User: The target is a macro domain-containing protein, with a surface that mixes charged side chains with aromatic and aliphatic ones. How can an antibody Fv cover the greasy parts without stranding charges away from water?

Target sequence: MIEERIKGDVFPYLMKKDNNFDAFVHGCNCFCTMGKGIAPLVKKHFYAAYEADLLTEKGDRSKLGDYTWAWFNEYKLEIINAYTQYDYRKAYGDTDINVSYHAIREVFRKLNKDYRGCRFAIPKIGAGLAGGDWELIEKIINEETPHLHITLFYLED

Starting Fv: VH: QVQLVQSGAEVKKPGASVKVSCKGSGYIFTSYYMHWVRQAPGQRLEWIGEIDTKNGNTRYNQKFKGRVTLTVDISASTAYMELSSLRSEDTAVYYCARQKRPQKIIDIWGQGTLVTVSS VL: DVVMTQSPLSLPVTPGEPASISCRSSQSLVNEQGIKLLNWYLQKPGQSPQLLIYGGSNQASGVPDRFSGSGSGTDFTLKISRVEAEDVGVYYCMQFLQAPYTFGQGTKVEIK

Predicted complex (target, then binder):
């Protein structure tokens, strides 16, 4: 569950020898595009995570609710690409909501089992450019992750 | 802890069949493909095939097609490899190994099962 | 089938010295996205294979920093910067580009 909240940029907390995290999770679309939000910084600082995303099929809707990962031995840190939205694009007459709440639930249910007891850092997954309701997303994450120790990083306002 | 635990060693006569089990624990079984790989004495590792544990779809190395069958029992978190019409050259250690979907990385292997085909 | 060729097949080493293993494929292992579909495994005596390197150069979880992978196209290299006694075993390269997935012959590393 989310047990701590820290206002600040997450990357300095991840990129040091004595970080307190086993994993960092960020939201991804299914088209292998790390072009907006926090994703360009993941691509910049954790390039092997971008390569893990590129090894998947572009536009594969079956990735929703699943994840890929890359290990960074320097930081003892797993970077997790969580497939929480299908498309990155907003078409004519589009909505501001690209995130899938069902995909968030499925991903975190899998992470709760696969990373039992681990310490996680997350941003506000699905809220910013993806257009999701963070209060709903936080509730979903907390319901699905009784075995994870999650710290939320936020920049807001 | 993630584990793949295989069934014990087997001794078979030529023409028989063998069925090797591979039980996964500590992870979501249906989130992974299961691969099967063998190693004959003094030979390189050889890929046999793969099964999608979620839907049962298989892909085989053509070398074994017609003699190999891969199956799963989702409720038991167990994959099976059956090899028929055994020959002495099928004597090998048989491994199961998992691949996380959608990622093309085989990360965890079972302990191996020695199958001996005596002629 | 993609043919994988390792050299050397036997590599006696002195602890503390570097070691290098070559893997060559019969066709490029780089996909259209520029991703290298080449993995390295170590099989220690009496054990099953363990993943060392994936994607040509990415370390698997828990792998010591002394192991590094490099190369592209058809030519790939695994390096051990300083060999330790626990590094003995058989090293395999594997292509994961197309089925049937294929392995090199193996390189047996042992202490001389």
């Amino acid at each position: 569950m989310i047990e701590e909240r820290i206002k600040g940029d997450v990357f300095p907390y991840l990129m040091k020898k004595d970080n307190n995290f086993d994993a960092f999770v960020h939201g991804c679309n299914c088209f292998c595009t790390m072009g907006k939000g926090i994703a360009p910084l993941v691509k910049k600082h954790f390039y092997a995570a971008y390569e893990a995303d590129l090894l998947t099929e572009k536009g594969d809707r079956s990735k929703l609710g699943d994840y890929t990962w890359a290990w960074f031995n320097e930081y003892k840190l797993e970077i997790i690409n969580a497939y929480t939205q299908y498309d990155y694009r907003k078409a004519y007459g589009d909505t501001d909501i690209n995130v899938s709440y069902h995909a968030i639930r499925e991903v975190f249910r899998k992470l709760n089992k696969d990373y039992r007891g681990c310490r996680f850092a997350i941003p506000k997954i699905g809220a910013g450019l993806a257009g999701g309701d963070w209060e709903l997303i936080e509730k979903i994450i907390n319901e699905e992750t009784p075995h994870l120790h999650i710290t939320l990083f936020y920049l807001e306002d | 802890q993630v584990q793949l635990v295989q069934s014990g060693a087997e001794v078979k006569k030529p023409g028989a069949s063998v069925k090797v089990s591979c039980k996964g624990s500590g992870y979501i079984f249906t989130s992974y493909y299961m691969h099967w790989v063998r190693q004959a004495p003094g030979q390189r590792l050889e890929w046999i095939g793969e099964i999608d544990t979620k839907n049962g779809n298989t892909r085989y190395n053509q070398k074994f097609k017609g003699r190999v069958t891969l199956t799963v029992d989702i409720s038991a978190s167990t994959a099976y490899m059956e090899l028929s019409s055994l020959r002495s050259e099928d004597t090998a250690v048989y491994y199961c190994a998992r691949q996380k979907r959608p990622q093309k990385i085989i990360d965890i292997w079972g302990q191996g099962t020695l199958v001996t085909v005596s002629s | 089938d993609v043919v994988m060729t390792q050299s050397p097949l036997s590599l006696p080493v002195t602890p503390g010295e570097p070691a290098s293993i070559s893997c060559r494929s019969s066709q490029s292992l780089v996909n259209e996205q520029g991703i290298k579909l080449l993995n390295w495994y170590l099989q220690k005596p009496g054990q099953s294979p363990q993943l060392l390197i994936y994607g040509g150069s990415n370390q698997a979880s828990g792998v010591p920093d002394r192991f590094s992978g490099s190369g592209s196209g058809t030519d790939f290299t695994l390096k051990i910067s300083r060999v330790e006694a626990e590094d003995v075993g058989v090293y395999y390269c594997m292509q994961f580009l197309q089925a049937p997935y294929t392995f090199g012959q193996g390189t047996k590393v042992e202490i001389k």

Advisor: It needs to match both shape and polarity, and the starting Fv has no reliably predicted binding pose. All structures and effects here come from a structure prediction model, with no binding measurements behind them. H: and L: mark the binder's heavy and light chains, unprefixed residues are the target's, and numbering runs sequentially along each chain.

User: Is L:S61D, in CDR-L2, a gain-of-affinity substitution?

Advisor: No, it reduces predicted affinity. A small hydroxyl side chain gives way to a negative charge, but neither version docks convincingly, so no contact explains the drop. The start remains the working design.

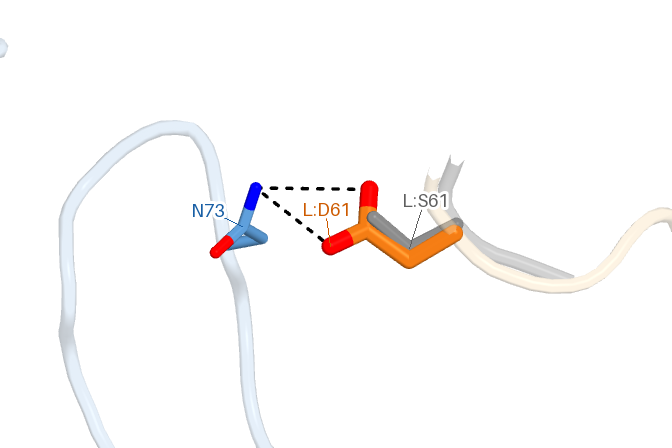
L:S61D near N73, with the old binder laid onto the new pose, the old side chain gray, the new one orange and target residues blue. Dashes in these pictures mark polar contacts in a single prediction; only those that persist from model to model count as bonds in the text.

User: If H:Y32N were made in CDR-H1, would binding suffer?

Advisor: No, it is predicted to hold about steady. Trading the aromatic ring for a small amide leaves the pose unresolved, and the working design keeps its tyrosine.

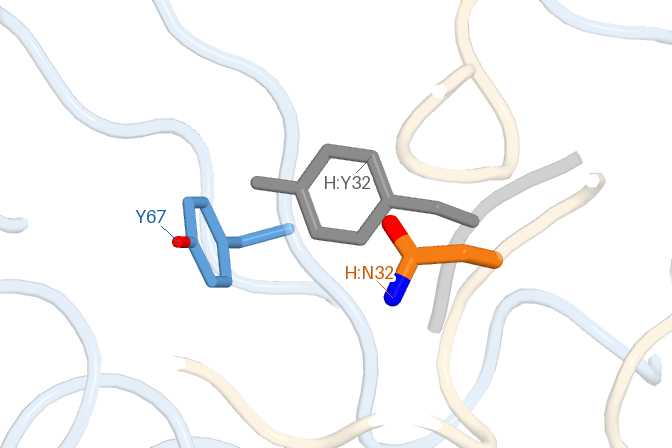
H:Y32N, shown with Y67.

User: Does H:Q103H, in CDR-H3, improve complementarity at the interface?

Advisor: No, modelled binding worsens. Histidine puts a rigid ring where glutamine has a flexible amide, though without a dependable pose for either, the cause is unclear. H:Q103 stays.

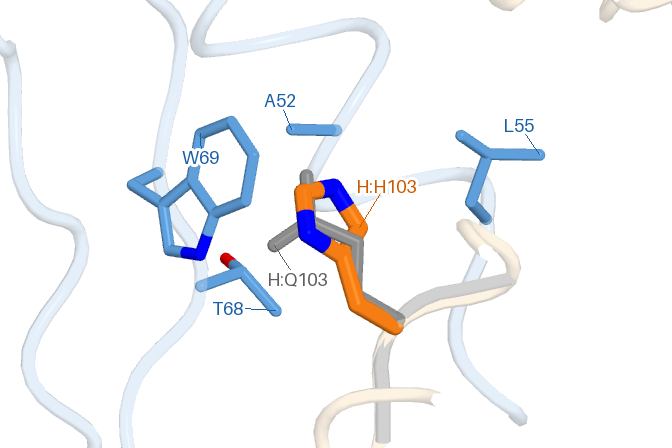
H:Q103H, shown with A52, L55, T68 and W69.

User: Does H:Y32L compromise binding relative to the working design?

Advisor: No, the predictions roughly match. A hydrophobic leucine settles the pose no more than the polar asparagine does, so this variant is also set aside.

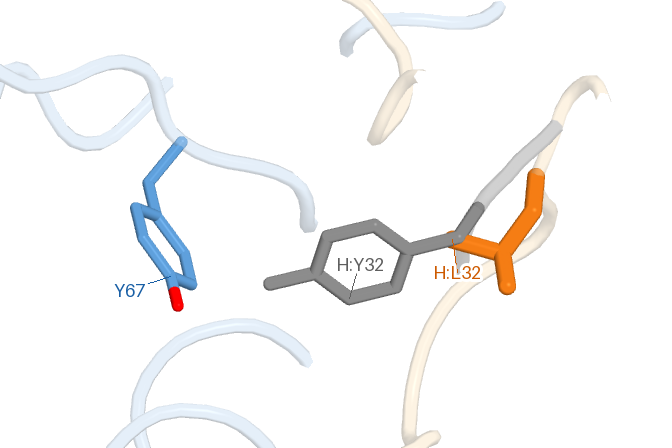
H:Y32L, shown with Y67.

User: Predict the direction in which H:Q103V, together with L:I35W in CDR-L1, shifts affinity.

Advisor: Downward; affinity is expected to drop. The variant removes a hydrogen-bonding amide from one loop and adds a bulky indole to another. Its placement on the target is uncertain, and neither substitution can be blamed alone. Neither is kept.

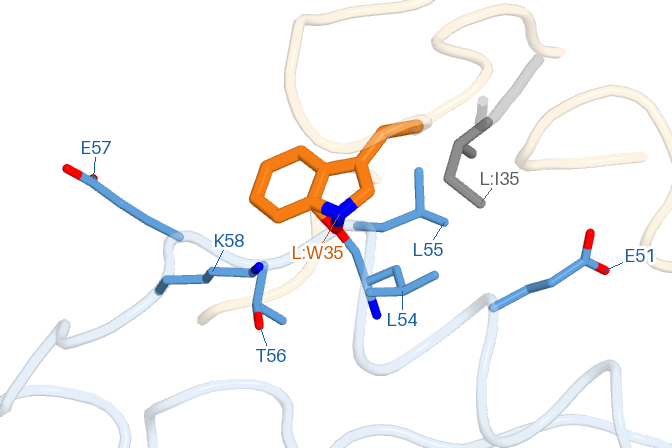
L:I35W, shown with E51, L54, L55, T56, E57 and K58.

User: Is H:R101T in CDR-H3, with L:N31K in CDR-L1, a gain-of-affinity pair?

Advisor: No, predicted affinity is essentially unchanged. The working design has no trustworthy contacts to compare, whereas here H:T101 hydrogen-bonds to D66 on a target strand and L:K31 finds no lasting partner. A hydroxyl suits a carboxylate, but a plausible hydrogen bond need not bring a net gain. The start is still the working design.

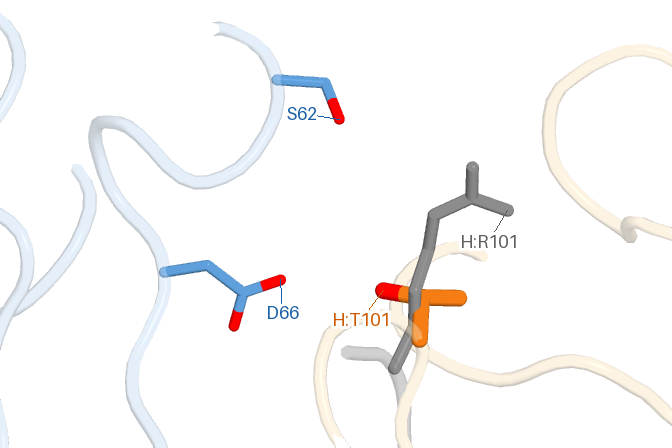
H:R101T, shown with S62 and D66.

User: If H:I28Y were made in CDR-H1, would binding suffer?

Advisor: No, predicted binding would actually improve greatly. Where the isoleucine version has no settled pose, H:Y28 lies against K110 and K113 on a target helix and makes a backbone hydrogen bond to D114.

Lysine carries its charge at the end of a long hydrocarbon stem. A broad aromatic ring can rest on such stems while their tips stay in water, which may be why tyrosine suits this patch. This variant becomes the working design.

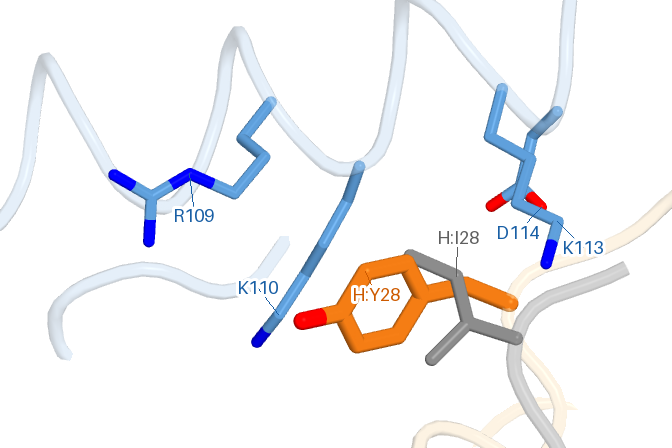
H:I28Y, shown with R109, K110, K113 and D114.

User: Does H:I105L, in CDR-H3, improve complementarity with the target?

Advisor: No, computed binding is about the same. Isoleucine and leucine both sit against W69 on a target strand. They have the same volume and differ in branching, a difference the indole appears to tolerate. The working design keeps H:I105.

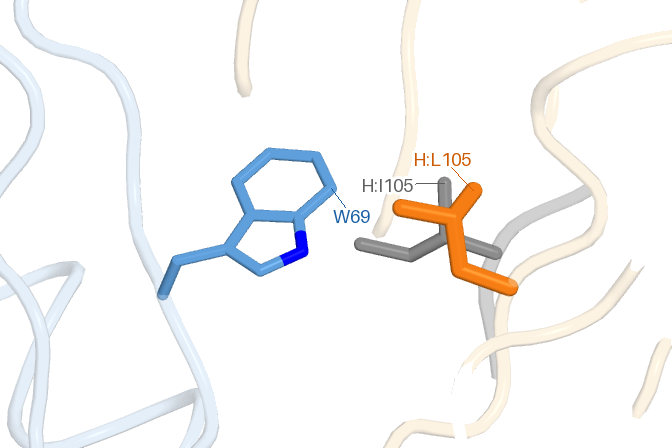
H:I105L, shown with W69.

User: Do H:D107Y in CDR-H3 and L:Q59H in CDR-L2 compromise binding relative to the working design?

Advisor: Yes, they are predicted to compromise it. L:Q59 both touches N73 and hydrogen-bonds to it, while histidine keeps the contact without the bond. H:D107 has no consistent target partner, and tyrosine there only grazes W69. Elsewhere, H:P102 gains contact with K63, but H:Q103 loses its hydrogen bond to W69.

The added packing may not repay the lost hydrogen bonds, although the two substitutions' effects cannot be separated. Both are dropped.

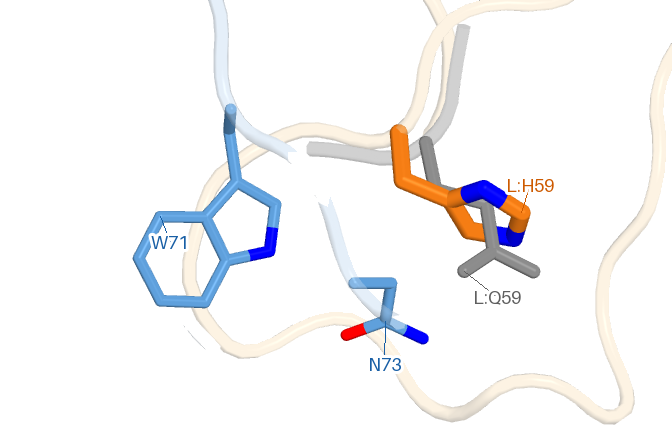
L:Q59H, shown with W71 and N73.

User: Which way does H:I105V with L:I35V shift affinity?

Advisor: Upward; predicted affinity rises. Each side chain loses one carbon and stays branched and hydrophobic. H:V105 still meets W69, while L:V35 keeps isoleucine's contacts with L54 and L55 on a target helix but no longer reaches E51.

Drawing a greasy group back from a carboxylate while preserving the leucine contacts could help, but neither valine is tested alone. Both enter the working design, alongside H:Y28.

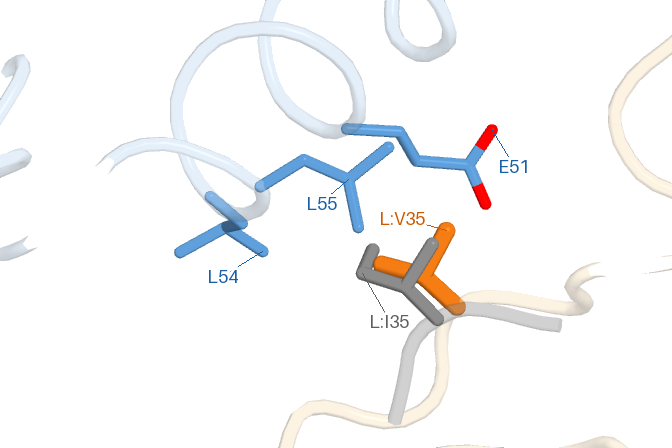
L:I35V, shown with E51, L54 and L55.

User: Is H:Y28T, with L:Q33D in CDR-L1, a gain-of-affinity combination?

Advisor: No, it lowers modelled affinity. Threonine retains the K110 contact and backbone hydrogen bond to D114 that tyrosine makes in the working design, and adds another hydrogen bond to D114. H:Y27 gains a backbone hydrogen bond to K113. Where L:Q33 only brushes L54, aspartate rests against it and forms a salt bridge with K58.

These contacts look richer and do not explain the loss. One possibility is that the polar groups pay more to shed water than they recover; another is that the aromatic surface is missed. The working design is unchanged.

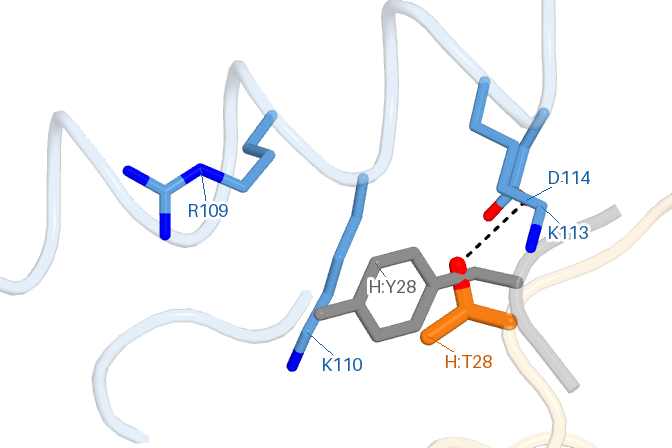
H:Y28T, shown with R109, K110, K113 and D114.

User: If H:Y28R and H:Y32K were made together, would binding suffer?

Advisor: Yes, predicted binding would suffer badly. In the working design, H:Y28 engages K110 and D114, and H:Y32 lightly touches Y67 and D114. With both replaced, the Fv can no longer be placed with confidence.

CDR-H1 loses two rings and gains two positive charges near a helix bearing R109, K110 and K113. Repulsion is a reasonable inference, though each substitution's share is unknown. Both tyrosines stay.

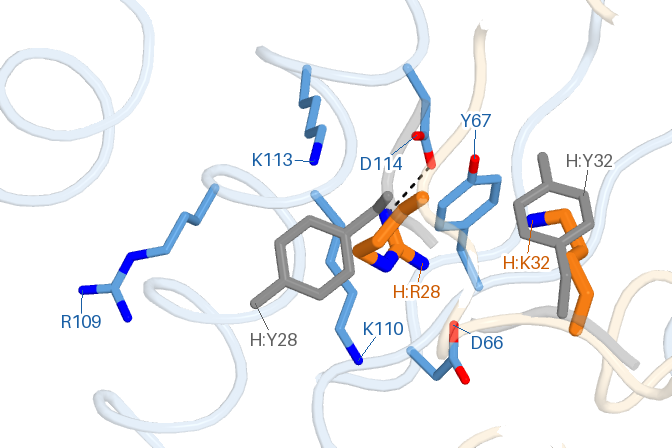
H:Y28R and H:Y32K, shown with D66, Y67, R109, K110, K113 and D114.

User: Does H:Y28H alone improve complementarity at the interface?

Advisor: No, computed binding worsens. Histidine preserves both the packing against K110 and the backbone hydrogen bond to D114, so the contacts do not account for the difference. Its smaller, more polar ring may cover the lysine stem less well. The working design retains H:Y28.

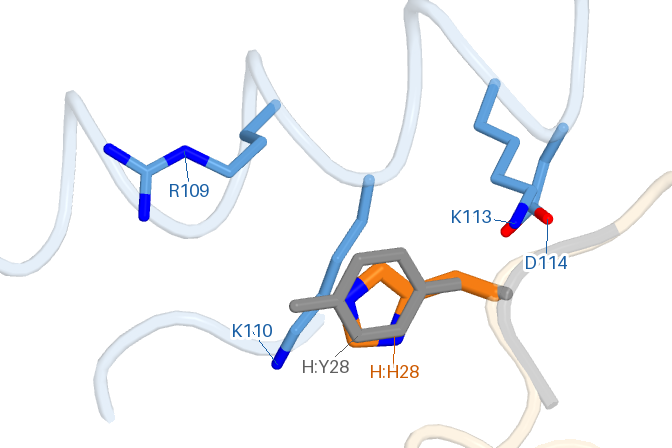
H:Y28H, shown with R109, K110, K113 and D114.

User: Does H:P102L, in CDR-H3, compromise binding relative to the working design?

Advisor: No, it is a predicted improvement. Proline contacts T56 and T68. Leucine gives up T56, keeps T68 and reaches K63, D66 and Y83, while nearby H:K104 gains contact with L55.

Proline's side chain curls back onto its own backbone, whereas leucine projects outward and can plausibly fill space beside the Y83 ring and the nonpolar portions of its neighbours. Releasing proline's backbone restraint may also let the loop adjust. H:L102 joins the working design.

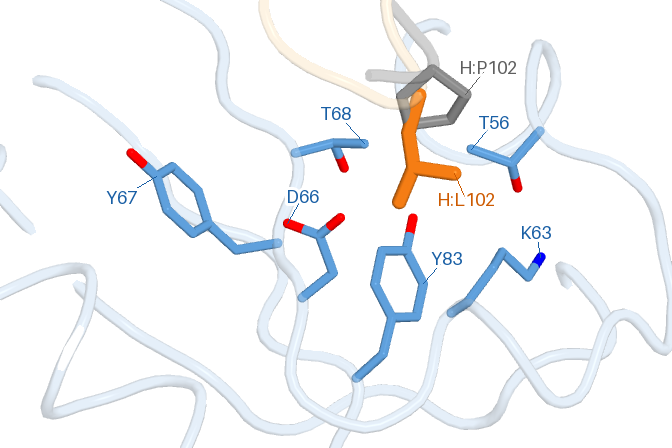
H:P102L, shown with T56, K63, D66, Y67, T68 and Y83.

User: Predict the direction in which H:Y28I with L:Q33Y shifts affinity.

Advisor: Downward; affinity is expected to fall steeply. In the current working design, H:Y28 spans R109, K110 and K113 and has its backbone hydrogen bond to D114. Isoleucine keeps only the lysine contacts. L:Y33 sits more fully against L54 than glutamine does, and L:V35 picks up E51, but the hydrogen bond from H:Q103 to W69 and the backbone hydrogen bond between L:V63 and N73 disappear.

Such scattered losses suggest that the whole Fv sits differently. The earlier effect of H:I28Y alone points to the missing tyrosine, although L:Q33Y may contribute. Neither substitution is kept.

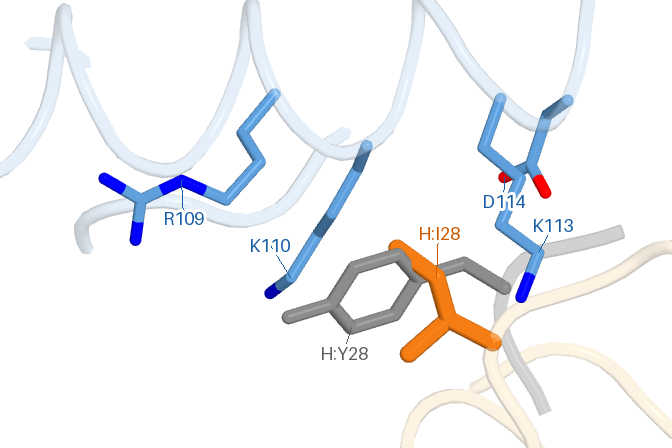
H:Y28I, shown with R109, K110, K113 and D114.

User: Which variant ranks highest overall?

Advisor: The one carrying H:I28Y, H:P102L, H:I105V and L:I35V. It has a confidently modelled interface and far better predicted binding than the start.

Its sequence: VH: QVQLVQSGAEVKKPGASVKVSCKGSGYYFTSYYMHWVRQAPGQRLEWIGEIDTKNGNTRYNQKFKGRVTLTVDISASTAYMELSSLRSEDTAVYYCARQKRLQKVIDIWGQGTLVTVSS VL: DVVMTQSPLSLPVTPGEPASISCRSSQSLVNEQGVKLLNWYLQKPGQSPQLLIYGGSNQASGVPDRFSGSGSGTDFTLKISRVEAEDVGVYYCMQFLQAPYTFGQGTKVEIK

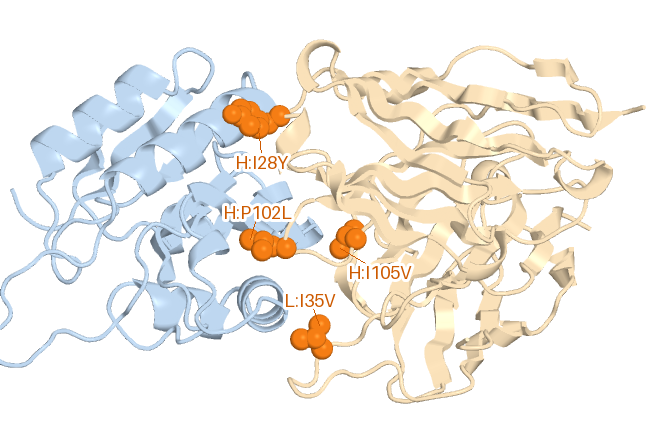
The whole final complex, with the target pale blue, the binder pale orange and side chains that differ from the start as orange spheres.

User: What does this target want from a binder?

Advisor: The predictions favor a large, neutral aromatic side chain at H:28, specifically tyrosine, lying across R109, K110 and K113 with a backbone hydrogen bond to D114.

Along the strand from D66 to W71, they favor a mix of hydrophobic and polar partners. H:L102 fits among K63, D66, T68 and Y83, and a compact aliphatic residue at H:105 meets W69. H:K100 forms a salt bridge with D66 and a hydrogen bond to the Y67 backbone, while H:Q103 lies against T68 and W69 and hydrogen-bonds to the latter.

On the light chain, the aliphatic L:V35 and L:L37 cover L55, joined by H:K104. L:Y54 touches W69 and bonds to the W71 backbone, and the small L:S61 sits against W71. L:Q59, L:V63 and L:D65 supply hydrogen bonds to N73. Several of these positions are never varied, so their preferences rest on modelled contacts alone.

The predictions disfavor histidine at H:28, as well as the paired variants that put threonine, isoleucine or arginine there, or that lose hydrogen bonds to W69 and N73. With less structural support, they also disfavor L:S61D and H:Q103H. Extra hydrogen bonds or a salt bridge do not by themselves ensure stronger predicted binding; the favored design combines well-fitted packing with the polar contacts around it.